# Shaping a minibinder against a DUF302 protein

This site posed a problem of mixed chemistry. On the target, a DUF302 domain-containing protein from Actinomycetota, helices and loops set aromatic and aliphatic side chains beside charged ones. An 85-residue minibinder had to cover greasy surface without burying charges unpaired. Every structure and outcome here was computed, not measured.

Target sequence: MRALALVAACLVAATAASSARADGDPASDYLLVQRVFVPAEGALAASQQQALQKAVASANKSGFAIRVAVIYSSYDLGSVTVLWKKPQTYARFLGAELSFVYKQRLLVVMPNGFGFNWPKHPSTSEYAALAKVPLKRGTAGLIESATAAVQALSKSG

Starting binder: SEREALADIFDEYIDRFGAGDPPSRDDTLARLRALSPENYPLYADMFEGARDGLGTKKEIVKDKAQANAAYRRLKNKLRAHALSL

Here is the predicted structure of the unmutated complex.
Amino acid sequence: MRALALVAACLVAATAASSARADGDPASDYLLVQRVFVPAEGALAASQQQALQKAVASANKSGFAIRVAVIYSSYDLGSVTVLWKKPQTYARFLGAELSFVYKQRLLVVMPNGFGFNWPKHPSTSEYAALAKVPLKRGTAGLIESATAAVQALSKSG
Amino acid sequence: SEREALADIFDEYIDRFGAGDPPSRDDTLARLRALSPENYPLYADMFEGARDGLGTKKEIVKDKAQANAAYRRLKNKLRAHALSL
Repeated sequence: MRALALVAACLVAATAASSARADGDPASDYLLVQRVFVPAEGALAASQQQALQKAVASANKSGFAIRVAVIYSSYDLGSVTVLWKKPQTYARFLGAELSFVYKQRLLVVMPNGFGFNWPKHPSTSEYAALAKVPLKRGTAGLIESATAAVQALSKSG
Repeated sequence: SEREALADIFDEYIDRFGAGDPPSRDDTLARLRALSPENYPLYADMFEGARDGLGTKKEIVKDKAQANAAYRRLKNKLRAHALSL
């Protein structure tokens, strides 16, 4: 029973991720089982992605629970493109998508800014910390900004 | 099975939420407790998260067709997760 259920969960998660890419919000599927969403579109710098994943893993290991979504374009939002360039609103939406399994910190990074969501907590200090994080351009730059944001948030928490 | 009964409770809540006639929160919590007193804290936590999420989606997604699609996607993810426990 438990082994069969675990296998089914893995298969269903992979299937759900594929379906979400076709007609859903891709980050909301990936972040159910992962802590970092970086879209497969474009050429992502492997070292920058590894650094982001290490920063998120390090933060979580130290008790600073956080998941991160990096969004390069409206295409990365699947069917909710109305939220493009609205990182604060998208962080609330994505947090709602995850809330049946995950109720901790969520960071969204778009080229125009950061979004942050943490259910039942005010976010004033987090947005103040994020305001000091440089937003770099391009595929690698946005990921580097996400890493810097995670580090800034974990220091202030 | 217990997981299928859990998933059915969630499916019913979300279907009726989308139809504008959600089941009572307290009645749903009572059903979850009766289903499994041992797992009730986990099931209730999943339910409250999903319930809060539905409300947030209704607030953010103004187009009714898009909102209903978002509810269906949450329902499917929640069912898959419940069956994976």

All changes were made to the binder, and each mutant was built on and compared with the baseline, the best design so far.

## 1. L78V+H81V

Next to the starting design, L78V+H81V was predicted to bind better. In the binder's helix 4, Val78 packed on the target's Phe100 as leucine had. Val81 also kept Phe100, but exchanged histidine's contact with target Val101 for one with Cys10. Compact nonpolar side chains may have suited this hydrophobic patch. Both changes entered the baseline.

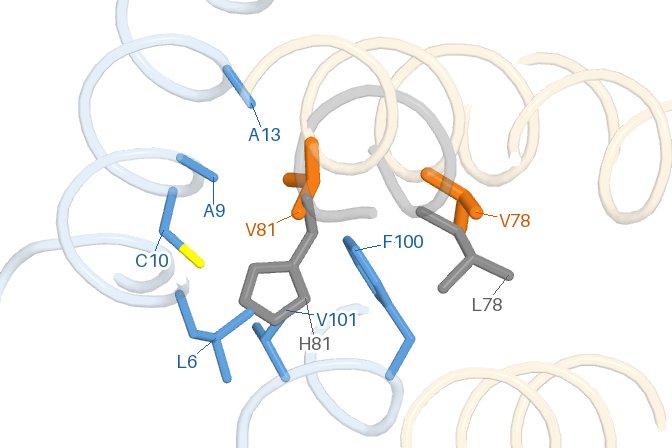
L78V+H81V near target Cys10, Phe100 and Val101, with old side chains gray, new ones orange and target residues blue. Dashes in these pictures mark polar contacts in a single prediction; the text follows the consensus of the predictions, so the two can differ.

## 2. E59Q+I60F

The complex bearing E59Q+I60F was likely far looser than the baseline's. In helix 3, neutral Gln59 gave up glutamate's salt bridge to the target's Arg92. Phe60 reached target Leu83 but lost isoleucine's packing on Arg92. The binder shifted, and its Asp52 parted from target Lys120. Lost charge or added bulk could have been responsible, and the pair was dropped.

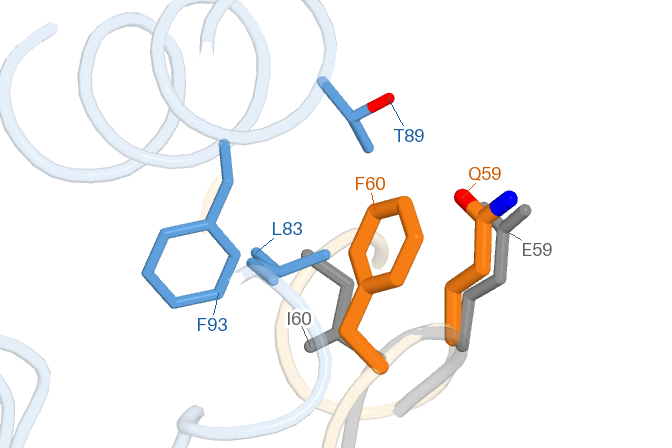
E59Q+I60F near target Leu83, Thr89 and Phe93, with the old binder laid onto the new pose.

## 3. G53V+K57W

Swapping in G53V+K57W was expected to leave a much weaker binder. In helix 3, Gly53 had grazed the target's Ala96 and Ser99, while Lys57 had formed a salt bridge with its Glu97. The mutant could not be placed reliably, so crowding by the larger side chains was only a plausible guess. Neither was kept.

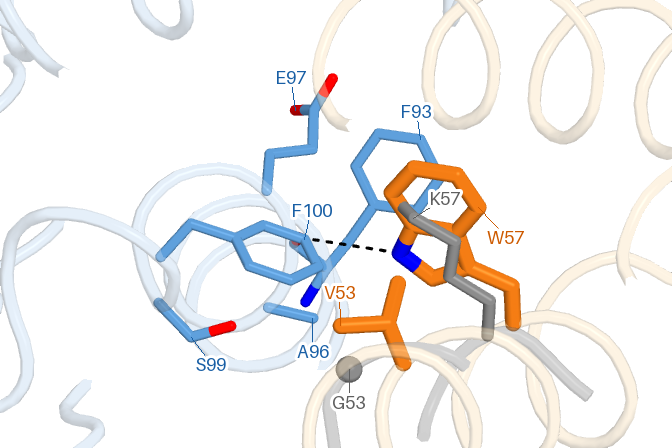
G53V+K57W beside target Phe93, Ala96, Glu97 and Ser99.

## 4. V61F+Q66M

Against the baseline, V61F+Q66M was predicted to bind better. Phe61, in the loop before helix 4, kept valine's contact with the target's Phe93 while offering a broader surface. In helix 4, Gln66 had lacked a lasting partner, whereas Met66 lay against target Val82. Together they probably buried more nonpolar surface, and both were carried forward.

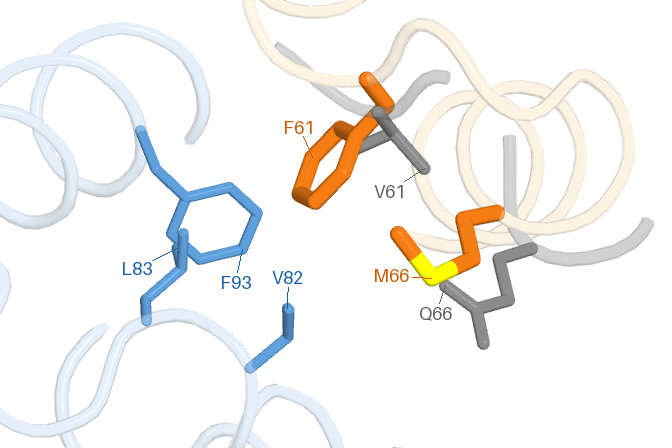
V61F+Q66M with target Val82, Leu83 and Phe93.

## 5. I60F+V81T

With I60F+V81T, the modelled complex was much looser. Phe60 again reached the target's Leu83, this time losing both Thr89 and Arg92. Thr81 held target Phe100 but not Cys10 or Ala13, perhaps because a hydroxyl suited that patch less than a methyl. The bridge from binder Asp52 to target Lys120 also broke. The baseline stood.

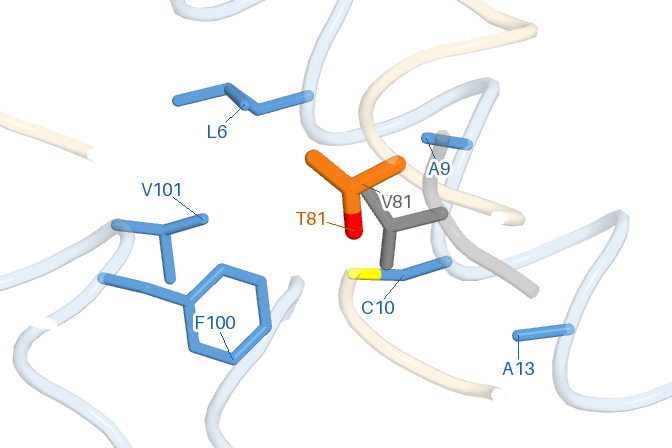
V81T among target Cys10, Ala13 and Phe100.

## 6. R73G+K77V

Introducing R73G+K77V was expected to weaken binding. In helix 4, Arg73 had hydrogen-bonded to the backbone of the target's Asp23 and paired with its Glu97. Lys77 had hydrogen-bonded to target Ser28, bridged to Asp29 and Glu97, and packed on Leu32 and Phe100. Gly73 only brushed Glu97, and Val77 retained just Phe100. Stripping positive charge from this acidic region probably hurt, and the changes were discarded.

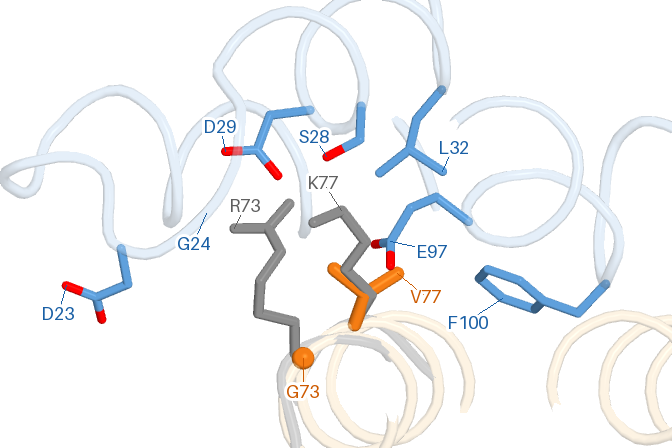
R73G+K77V facing target Asp23, Ser28, Asp29, Glu97 and Phe100.

## 7. L42A+G53I

Compared with the baseline, L42A+G53I was predicted to bind far worse. In helix 3, Leu42 had rested on the target's Leu6, and Gly53 had sat close to its Ala96 and Ser99. No dependable binding geometry emerged, leaving no new contacts to interpret. Enlarging Gly53 was again a suspect, as was shortening Leu42. The mutant was set aside.

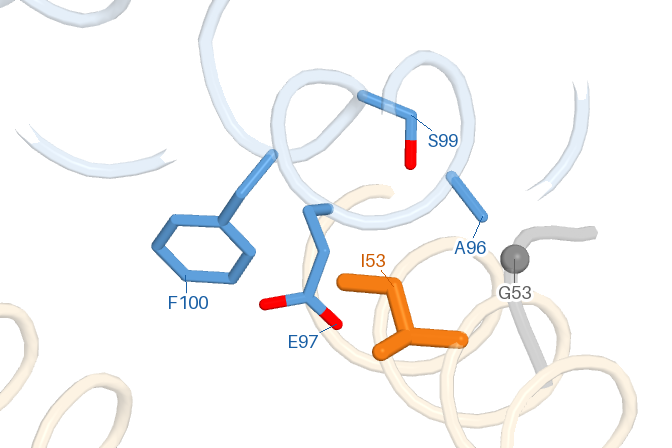
G53I beside target Ala96, Glu97 and Ser99.

## 8. G49L+L85F

The complex carrying G49L+L85F was likely much looser. In helix 3, Leu49 packed on the target's Ser99 and Phe100, but glycine's backbone hydrogen bond to Ser99 disappeared. So did the links from binder Asp45 to target Lys103 and binder Asp52 to target Lys120, suggesting that leucine wedged the chains apart. At the binder's C-terminus, Phe85 lost leucine's contacts with target Leu6 and Ala9. Neither change was retained.

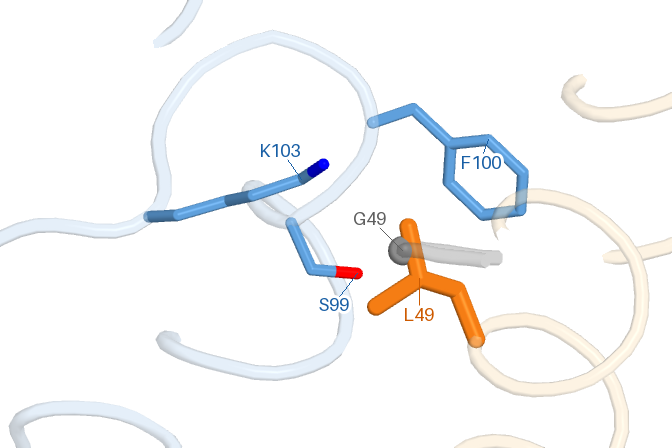
G49L near target Ser99, Phe100 and Lys103.

## 9. N76Q+L85F

Swapping in N76Q+L85F left predicted binding about the same. In helix 4, Asn76 had only skimmed the target's Arg21, and Gln76 found no regular partner. Phe85 again left target Leu6 and Ala9. Its apparent harmlessness here pointed to G49L as the main liability in the previous mutant. The baseline was unchanged.

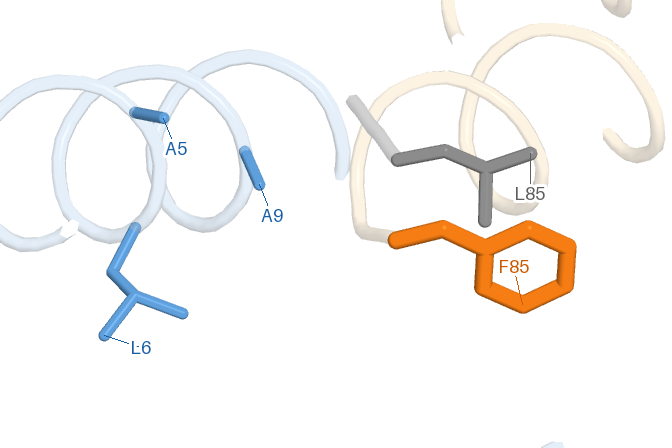
L85F near target Ala5, Leu6 and Ala9.

## 10. I60S+R73Y

Next to the baseline, I60S+R73Y bound far worse in the prediction. Small, polar Ser60 touched only the target's Phe93, abandoning Thr89 and Arg92. Tyr73 lay on target Asp23 and Gly24 and hydrogen-bonded to Asp29, but could not reproduce arginine's salt bridge. The binder moved, and its Asp52 lost target Lys120. With serine and phenylalanine both appearing in poor mutants, position 60 seemed to need isoleucine's shape. The pair was rejected.

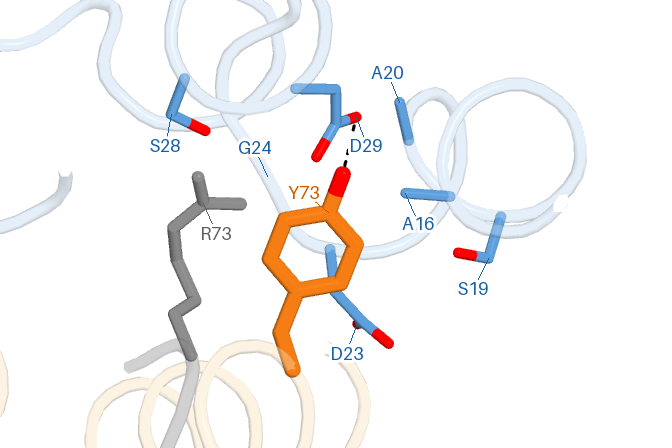
R73Y beside target Asp23, Gly24 and Asp29.

## 11. G53N+K77V

The complex formed with G53N+K77V was likely far looser. Asn53 hydrogen-bonded to the backbone of the target's Ala96, but the backbone bonds from binder Asp45 and Gly49 to target Lys103 and Ser99 vanished. Val77 traded lysine's polar network for target Ala13 and Ala16. Even a polar side chain at 53 may have obstructed close approach, although its effect was not isolated. Both changes were dropped.

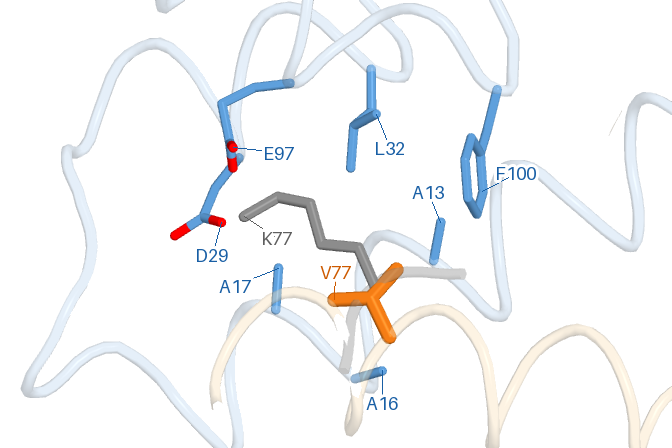
K77V with target Ala13, Ala16, Asp29 and Glu97.

## 12. K57M+L74Q

Introducing K57M+L74Q was expected to make a stronger binder. Met57 surrendered lysine's salt bridge to the target's Glu97, but packed on that residue, Ala96 and now Phe93. In helix 4, Gln74 lost leucine's contact with target Phe100 and hydrogen-bonded to the Glu97 backbone. Binder Lys77 also lost its Glu97 bridge, while binder Met46, Phe61 and Ala70 gained target Phe100, Leu83 and Phe93, respectively. Better packing and the new hydrogen bond apparently outweighed the lost ion pairs. This became the baseline.

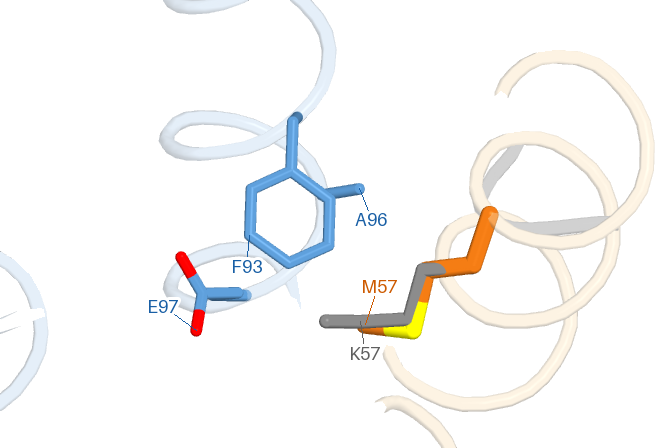
K57M against target Phe93, Ala96 and Glu97.

## 13. G49Q+Q74R

Relative to this baseline, G49Q+Q74R was predicted to bind far worse. Arg74 formed a salt bridge with the target's Glu97 and hydrogen-bonded to its Ala96 backbone. Gln49 reached target Phe100 and Lys103 but, like leucine, forfeited the Ser99 bond. Binder Asp45 lost its backbone bond to target Lys103, and binder Asp52 its bridge to target Lys120. The recurring pattern suggested that position 49 had no room for either side chain. The baseline held.

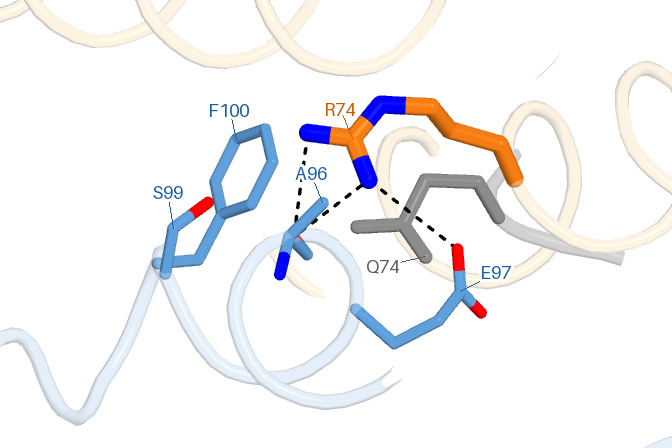
Q74R near target Ala96 and Glu97.

## 14. D45E+S84R

With D45E+S84R, the modelled complex was about as tight as the baseline's. In helix 3, Glu45 preserved both the salt bridge and the backbone hydrogen bond to the target's Lys103, so either acid seemed to serve. Near the end of helix 4, Arg84 kept serine's contact with target Val12 but lost Ala9. Neither was adopted.

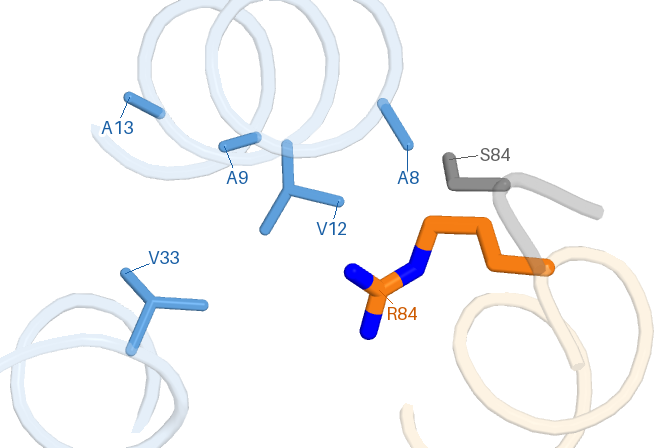
S84R beside target Ala9 and Val12.

## 15. E38R+L85I

Swapping in E38R+L85I was expected to leave a roughly equivalent binder. In helix 3, charge reversal removed Glu38's salt bridge to the target's Arg2. Ile85 lost leucine's packing on target Leu6 and Ala9. These peripheral contacts apparently contributed little, and the baseline stayed.

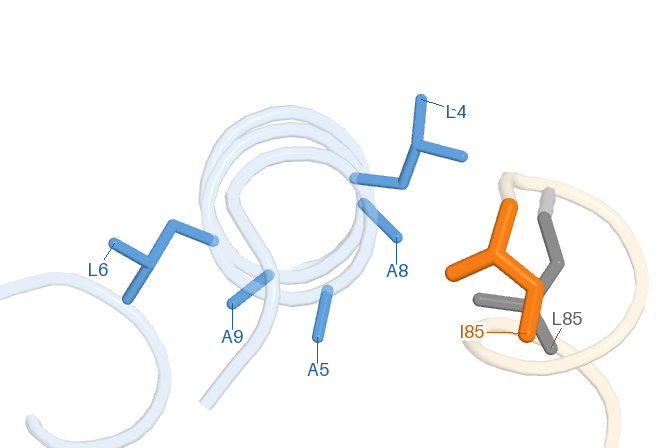
L85I near target Leu6 and Ala9.

## What the predictions favored

The best design was mutant 12, carrying K57M+V61F+Q66M+L74Q+L78V+H81V. It had a confidently modelled interface and was predicted to bind far better than the starting design.

Final binder: SEREALADIFDEYIDRFGAGDPPSRDDTLARLRALSPENYPLYADMFEGARDGLGTMKEIFKDKAMANAAYRRQKNKVRAVALSL

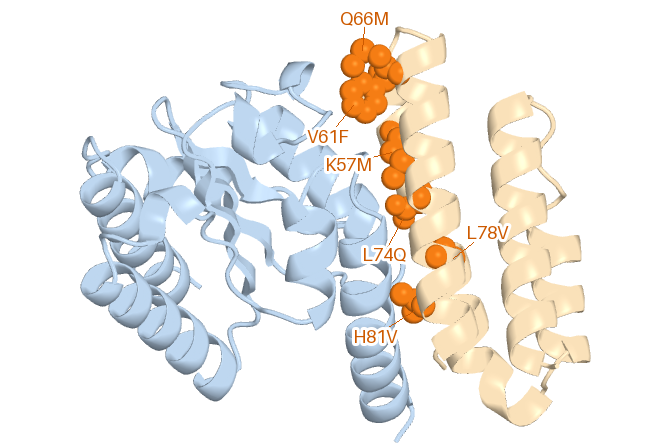
The final complex, with the target pale blue, the binder pale orange and side chains that differ from the start as orange spheres.

Since changes came in pairs, preferences at single positions remained inferences. The predictions favored nonpolar coverage of two target patches: binder Met57, Ile60, Phe61 and Met66 over the region around Val82, Leu83 and Phe93, and binder Val78 and Val81 against Phe100.

Among polar binder positions, they favored Gln74 at the target's Glu97 backbone, Arg73 and Lys77 facing its Asp23 and Asp29, and acids at 45, 52 and 59 opposite its Lys103, Lys120 and Arg92. Binder positions 38, 76, 84 and 85 appeared tolerant.

The changes to avoid were replacing Ile60 with phenylalanine or serine, stripping the charges at 73 and 77, and enlarging Gly49 or Gly53. Those glycines probably let the binder's helix 3 lie close to the target, and contacts gained by bulkier residues there never came with better predicted binding.